The binder covered a patch of large ribosomal subunit protein bL9 made up of one face of a helix, the strands beside it and a few loops. The helix offered hydrophobic side chains flanked by polar and charged ones.

Target sequence: MEIILIKDVENLGYANTLVTVKPGYARNFLIPQGFAIVANKENKDSLMEQIREQEARLAKMTAEAQELAGKIEAATLRIAAKAGTSGKIFGSVTFVQIANALKEEFGLEVDKKKIKMPEEVKMLGKYNAIITLMKDVRATATFEVYNDDPNAVVADEVVDQTEAAAENTEETAE

Starting design, a 63-residue helical minibinder: SGNSPIDIYMDALELLRKVQRGEKVTEEDREEVRKLQRKHREHARDSEYGPVIAFILSYVASQ

Co-folded model of the target and the binder:
Amino acid sequence: MEIILIKDVENLGYANTLVTVKPGYARNFLIPQGFAIVANKENKDSLMEQIREQEARLAKMTAEAQELAGKIEAATLRIAAKAGTSGKIFGSVTFVQIANALKEEFGLEVDKKKIKMPEEVKMLGKYNAIITLMKDVRATATFEVYNDDPNAVVADEVVDQTEAAAENTEETAE
Amino acid sequence: SGNSPIDIYMDALELLRKVQRGEKVTEEDREEVRKLQRKHREHARDSEYGPVIAFILSYVASQ
């Protein structure tokens, strides 16, 4: 006899579990004592309706996560770091800094374990991080690592830009 | 991979949708049910998805 448990029953299963038991056990104990109901079509269909309601909630959560993923992908996170004149970073940029930036910019609290960084960050520049919002919803966040002391970076770039600008000016004048 | 209650629920729903389309429950599907029953017990039993996961997995197993 197939029954649906409405309470946890030791050695049988959890509430809402379909189990098959001897008819006498179901009719004389489990059902009369309020531990189970008959697993007929009506009772199964009632639980299937509850599943449909949960599916609607899940679809809404998934749509909201997809919308948030779009917002994350449309933005560039800014991560301050200290760097030398070559642009090499002192210290490291990790998923902790990315999680903090997501919280500050989007009000989003992301488990740090849900953040993947495909490239090790050693230099100033732009990078990507993969944020898992749900099982099937991921966002690729672009972040820029910048020097919060721009004079060091500007000095290095000015040397390069001065050489390039001089070359371009001569070519253009000719 | 997904051991959170919502991840386990999504995997269970995938099996349910297969049954609802009239597809035959294979031995691979039954192995997946057993795997998800263990995950449910360990990670999702006391969550808001716990009762629904329990029903889905037992329903698929009965097919």
């Amino acid at each position: 006899m197939e029954i649906i448990l409405i309470k946890d029953v030791e050695n049988l299963g959890y509430a809402n579990t379909l189990v098959t038991v001897k008819p006498g056990y179901a009719r004389n104990f489990l059902i009369p004592q309020g531990f189970a109901i008959v697993a007929n079509k009506e009772n199964k269909d009632s639980l299937m309706e509850q599943i449909r309601e949960q599916e609607a909630r899940l679809a809404k959560m998934t749509a909201e996560a997809q919308e948030l993923a779009g917002k994350i992908e449309a933005a560039t996170l800014r991560i301050a770091a200290k760097a030398g004149t070559s642009g090499k970073i002192f210290g490291s940029v990790t998923f902790v800094q990315i999680a903090n930036a997501l919280k500050e910019e989007f009000g989003l609290e992301v488990d740090k374990k849900k953040i993947k960084m495909p490239e090790e960050v050693k230099m100033l520049g732009k990078y990507n991080a993969i944020i898992t919002l749900m099982k099937d919803v991921r966002a690729t966040a672009t972040f820029e690592v910048y020097n919060d002391d721009p004079n060091a970076v500007v000095a290095d770039e000015v040397v390069d830009q001065t050489e390039a600008a001089a070359e371009n000016t001569e070519e253009t004048a000719e | 991979s997904g051991n959170s209650p919502i991840d386990i629920y999504m995997d269970a729903l995938e099996l349910l949708r297969k049954v609802q389309r009239g597809e035959k429950v294979t031995e691979e599907d039954r192995e997946e049910v057993r795997k998800l029953q263990r995950k449910h017990r360990e990670h999702a039993r006391d969550s808001e998805y716990g009762p629904v996961i329990a029903f889905i997995l037992s329903y698929v197993a009965s097919q």

All structures were computed, so every effect on binding is a prediction rather than a measurement.

At the start, binder helix 3 laid V52, F55, I56 and Y59 over a patch that included target L18, M48 and I51. Binder helix 1 placed Y9 against target Q54 and L58, and formed salt bridges from D11 to target K135 and from R17 to target E55. Each trial mutated the working design, meaning the best so far, and was compared with it.

Trial 1, H40Y+A54L, had far lower predicted affinity. Binder H40 had rested on target Y14, while A54 grazed target A15, N16 and T17. The variant could not be placed with confidence. Larger side chains may have crowded this edge of the site, though neither was tested alone.

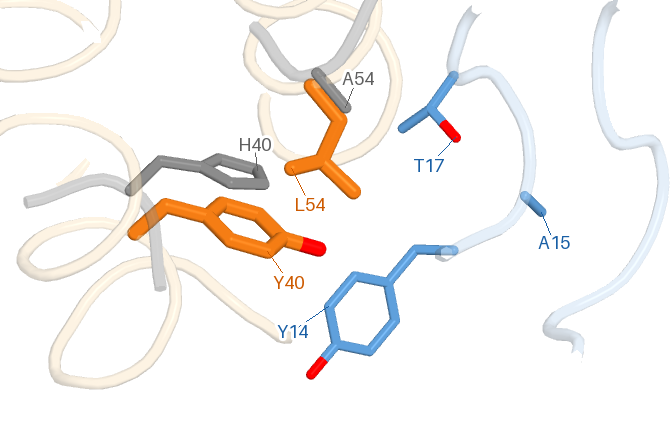
H40Y+A54L near target Y14, A15 and T17, with old side chains gray, new ones orange and target residues blue. The close-ups each come from a single predicted structure, whose polar contacts are dashed; the text goes by what most predictions agree on, which may be fewer bonds.

In trial 2, R41W left predicted affinity about the same. The tryptophan in helix 2 packed against target Y14, which the arginine had only brushed, but binder D7 lost contact with target K135. The two effects may have cancelled, and the mutation was not kept.

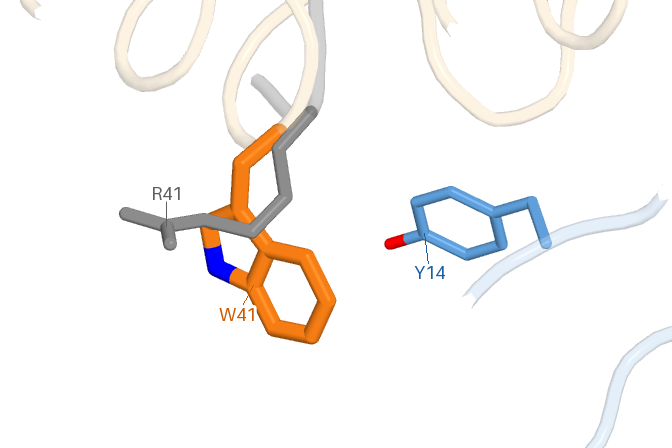
R41W beside target Y14.

With R45Q+V52T+S58A in trial 3, the modelled interface improved, and this became the working design. The pose shifted. In the binder's loop, Q45 traded a salt bridge to target D8 and packing against Y14 for a hydrogen bond to the target I6 backbone and contact with K7. Binder T52, similar in shape to valine but carrying a hydroxyl, stayed on target I51, reached Q50 and hydrogen-bonded to Q54. Binder A58 gave up the serine's bond to the target L18 backbone. The new polar contacts may have outweighed that loss, but their shares were not separated.

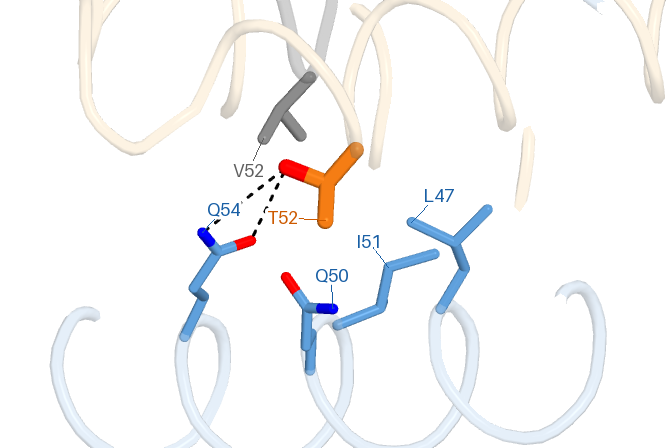
V52T among target L47, Q50, I51 and Q54.

Trial 4 made H40V+T52R+A58S, which underperformed badly in silico. Binder H40 had hydrogen-bonded to target N16, which a valine side chain cannot do, and arginine was plausibly too long for the place T52 occupied against the target helix. No reliable pose emerged to show what the restored serine did.

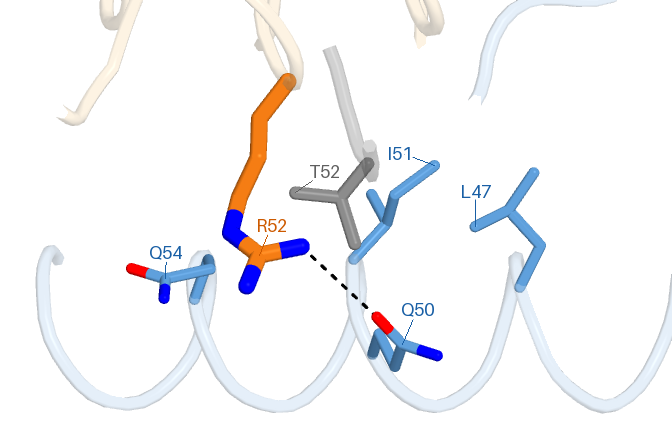
T52R with target L47, Q50, I51 and Q54.

For I53W+A54K+L57F in trial 5, the modelled interface deteriorated sharply. Binder A54 and L57 had both lain against target N16, whereas I53 had no lasting target contact. Three larger side chains may have kept helix 3 from seating, but the variant's placement was too uncertain to tell.

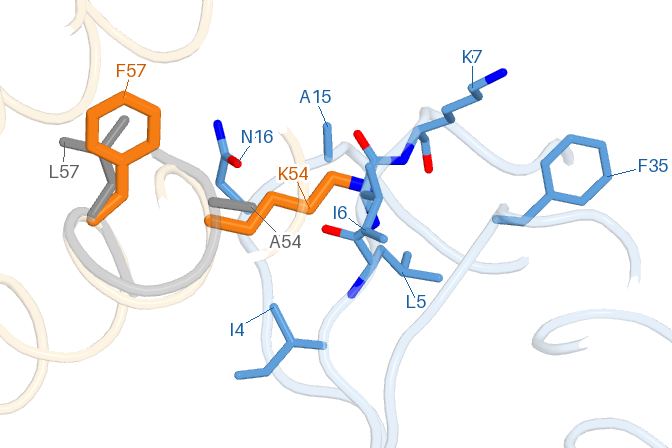
A54K+L57F, overlaid on the earlier pose, near target I4, I6, A15 and N16.

Trial 6, Y9Q+L13Y+F55I, gave much lower predicted affinity. Binder Y9 had hydrogen-bonded to target Q54 and the I51 backbone, L13 had touched target E55, and F55 had nestled among target K44, L47, M48 and I51. Losing the rings at 9 and 55 probably removed important packing, and no dependable pose remained.

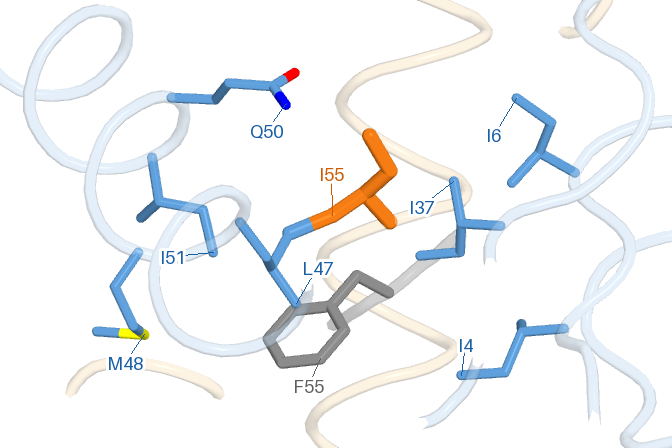
F55I facing target I4, L47, M48 and I51.

In trial 7, I6W+Q37Y underperformed by a wide margin in silico. Binder I6 had only skimmed target L58 and M61, and Q37 had leaned on target N16. These modest contacts did not explain why the variant lacked a well-defined pose.

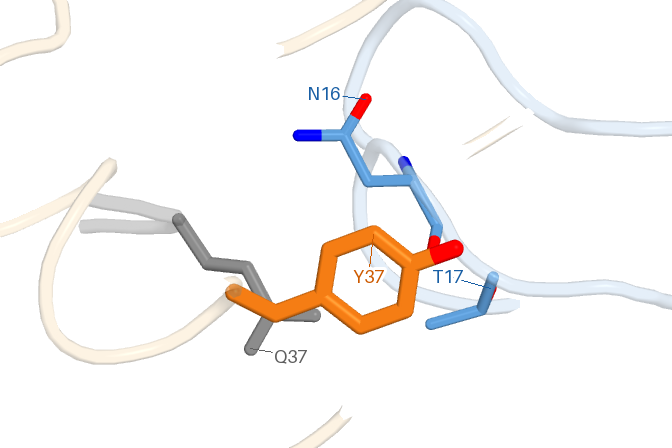
Q37Y next to target N16 and T17.

Trial 8 combined Y9E+D46P+I56T, and predicted affinity fell steeply. The mutations removed the binder ring lying on target Q54 and L58, a salt bridge to target K7, and some of the hydrophobic bulk over target I51. Any of these could have left the binder without a settled position.

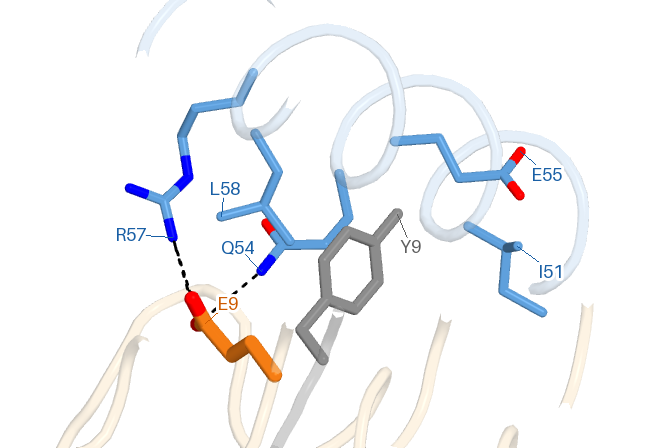
Y9E alongside target I51, Q54, E55 and L58.

With Y9F+Q37E+T52N in trial 9, the modelled interface deteriorated. Binder F9 kept the packing against target Q54 and L58 but lacked the tyrosine's hydrogen bonds, and E37 let go of target N16. Binder N52 bonded to target N16 and Q54 but no longer touched Q50. The pose shifted, and the bond from binder H40 to target N16 and the salt bridge from binder E48 to target R57 were lost, perhaps costing more than was gained.

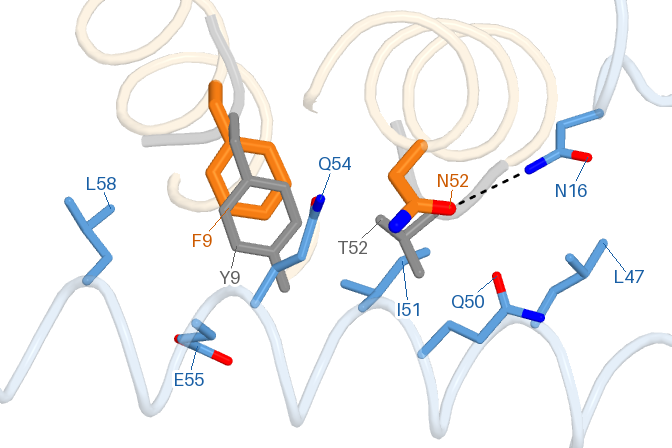
Y9F+T52N with target N16, Q50, I51, Q54 and L58.

Y9S+P51A, in trial 10, had far lower predicted affinity. Serine was probably too short to cover target Q54 and L58, and alanine replaced a proline that had sat on target I6. The new contacts could not be modelled reliably.

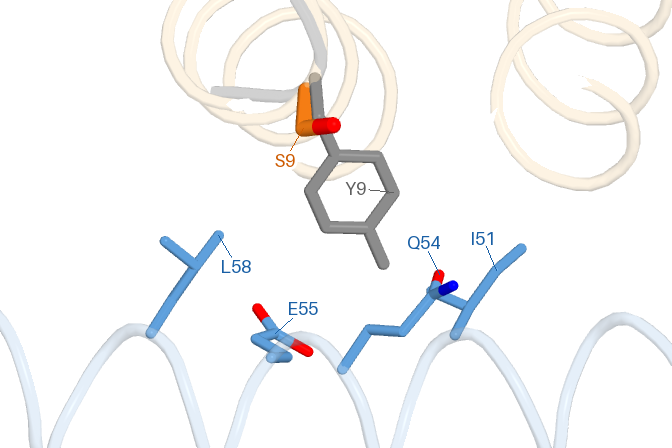
Y9S, overlaid on the earlier pose, near target I51, Q54, E55 and L58.

Trial 11, D7A+Q45P+A54E, underperformed heavily in silico. Binder D7 had hardly met the target, but Q45 had bonded to the target I6 backbone and A54 had lain against target N16. Proline may have distorted the loop, or glutamate may have fitted poorly in the alanine's space; no trustworthy pose distinguished these possibilities.

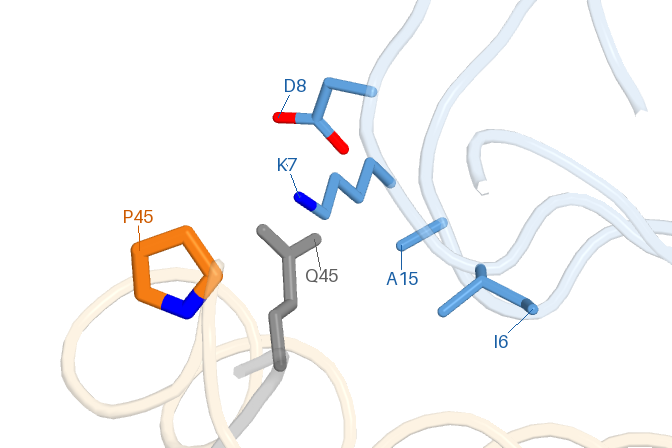
Q45P, overlaid on the earlier pose, beside target I6, K7 and D8.

In trial 12, A58S raised predicted affinity and was carried forward. Where alanine had only grazed target I4 and N16, serine packed against target T17 and L18 and hydrogen-bonded to the L18 backbone. Binder L16 and Y59 also gained contact with target M48, although H40 lost its bond to target N16. As a lone mutation, this suggested that a small hydroxyl suited the target strand and that trial 3 had gained despite S58A.

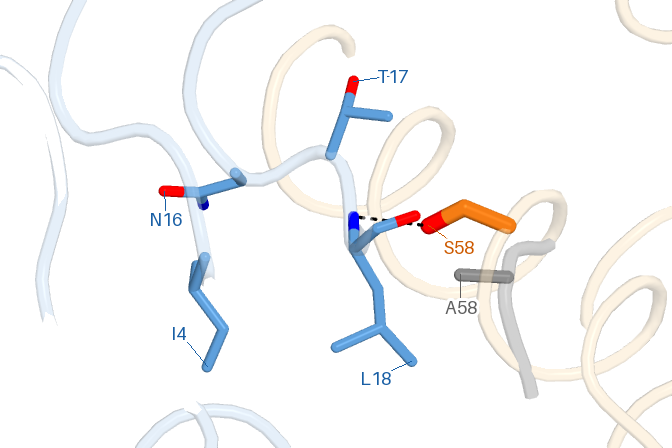
A58S against target N16, T17 and L18.

Trial 13 paired Y9G+Y59W, and the modelled interface deteriorated severely. Glycine removed the side chain covering target Q54 and L58 and may have loosened helix 1, while tryptophan enlarged a residue already resting on target M48. The variant found no convincing pose.

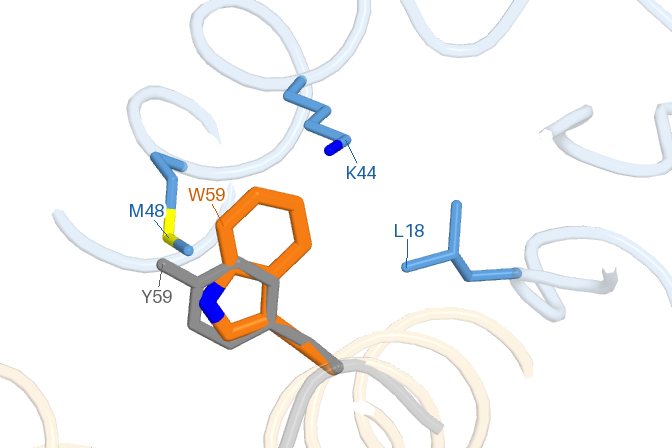
Y59W, overlaid on the earlier pose, near target L18, K44 and M48.

Y9F+Y49N, in trial 14, outperformed the working design in silico and replaced it. Binder F9 again held target Q54 and L58 without hydrogen bonds, while N49 exchanged packing against target Q54 for a hydrogen bond to it. Along helix 3, T52, A54 and F55 gained contacts with target Q50, N16 and I4, respectively. N49 may have made up for the missing hydroxyl at binder position 9. Since Y9F also appeared in trial 9, its own effect remained uncertain.

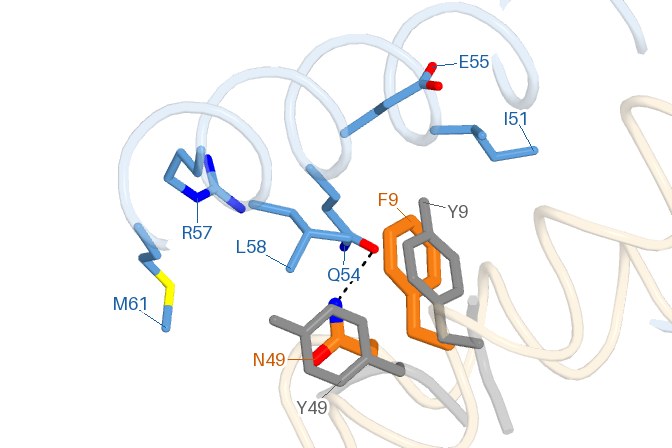
Y9F+Y49N around target I51, Q54, R57 and L58.

Trial 15, E48F, performed about equally in silico and was not kept. This binder loop position retained its backbone hydrogen bond to target Q54 and swapped a salt bridge with target R57 for packing against Q54, apparently an even trade.

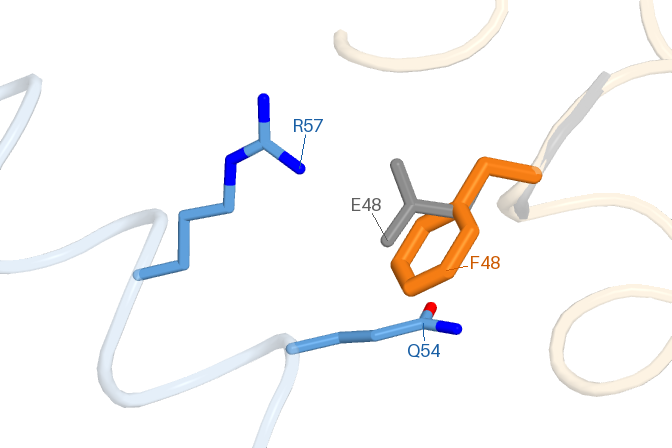
E48F beside target Q54 and R57.

With D7P+R41Y+F55Q in trial 16, predicted affinity was far lower. Binder D7 had touched target K135, R41 had touched target Y14, and F55 had filled the space among target I4, K44, L47, M48 and I51. Polar glutamine probably suited that greasy patch poorly, and proline may have disturbed helix 1. The binder's placement became uncertain.

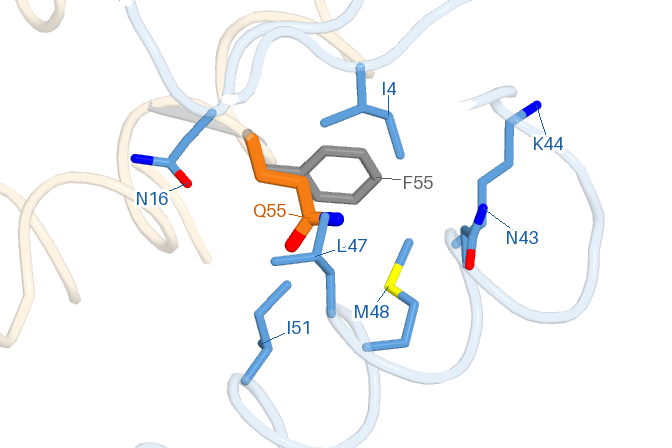
F55Q, overlaid on the earlier pose, among target I4, K44, L47, M48 and I51.

In trial 17, L13F+E48W+S58Q made the modelled interface deteriorate greatly, leaving no reliable pose. Binder position 48 had already tolerated a ring, so the likelier causes were extra bulk against target E55 at position 13, or a glutamine too long to copy the serine's bond to the target L18 backbone.

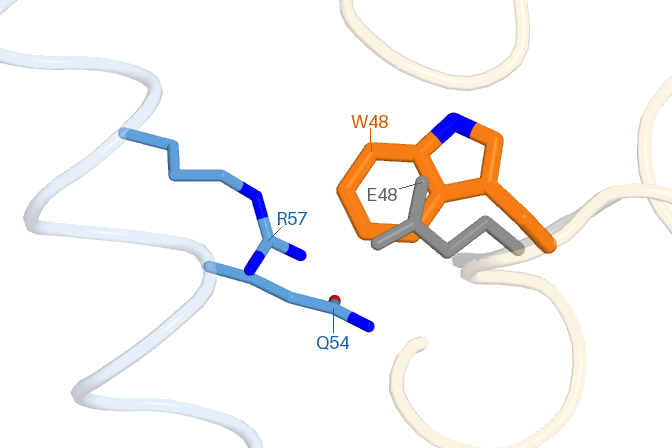
E48W, overlaid on the earlier pose, near target Q54 and R57.

Trial 18, F9Q+L13Y, strongly underperformed in silico. Binder Q9 held only target L58, while Y13 spread across target Q54, E55 and L58 and added hydrogen bonding to the target helix backbone. Elsewhere, binder L16 left target M48, T52 left target Q50, and E48 lost its backbone bond to target Q54. A ring at 13 was apparently no substitute for one at 9.

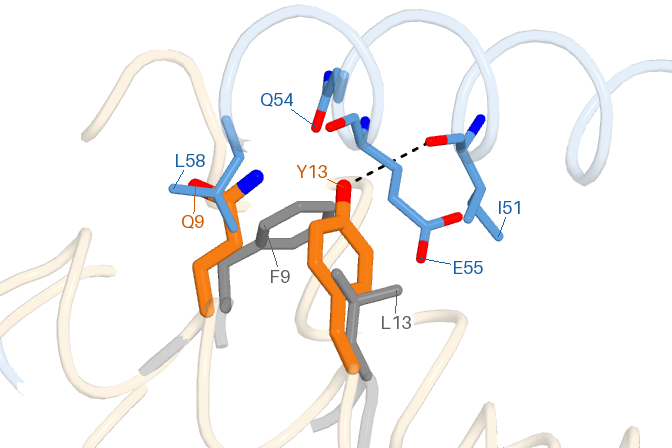
F9Q+L13Y along target I51, Q54, E55 and L58.

F9V+D11Q+R41W, in trial 19, had much lower predicted affinity and could not be positioned confidently. Valine offered less surface to target Q54 and L58, and neutral glutamine could not keep the salt bridge to target K135. R41W had made little difference in trial 2, which pointed toward the other two mutations.

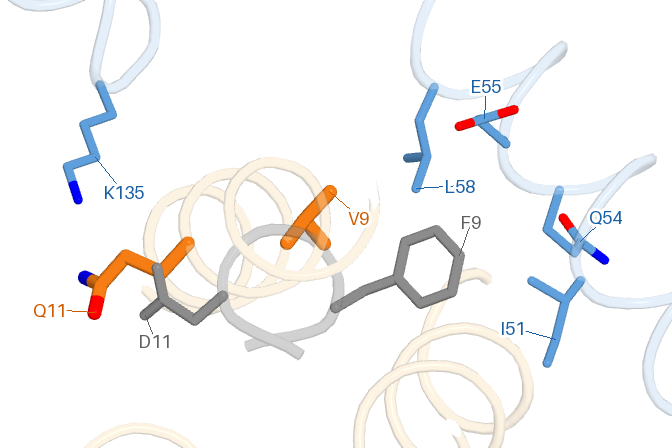
F9V+D11Q with target Q54, L58 and K135.

The best design overall was that of trial 14, which differed from the start by Y9F+R45Q+Y49N+V52T and had far higher predicted affinity.

Final sequence: SGNSPIDIFMDALELLRKVQRGEKVTEEDREEVRKLQRKHREHAQDSENGPTIAFILSYVASQ

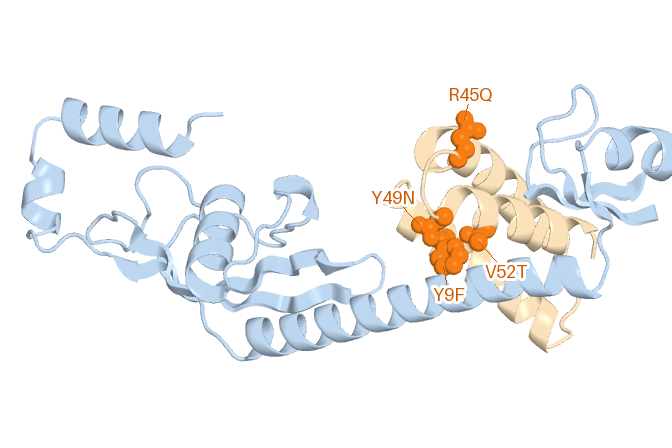
The final complex, with the target pale blue, the binder pale orange and the side chains that differ from the start as orange spheres.

For this target, the predictions favored aromatic rings at binder position 9, over target Q54 and L58, and at 55, in the hydrophobic patch around target L47, M48 and I51, with L16, I56 and Y59 packing nearby. They also favored compact polar side chains on helix 3: S58 for the target L18 backbone, the only gain isolated by a single mutation, and T52 and N49 for target Q54. Binder D11 and R17 supplied matching charges for target K135 and E55, while positions 41 and 48 each accepted a ring without benefit.

The predictions disfavored variants that lost the ring at binder position 9 or 55, enlarged A54 or L13, put long side chains at 52 or 58, or introduced proline into helix 1 or the loop before helix 3. Those mutations always came with others, so each warning remained an inference from combinations.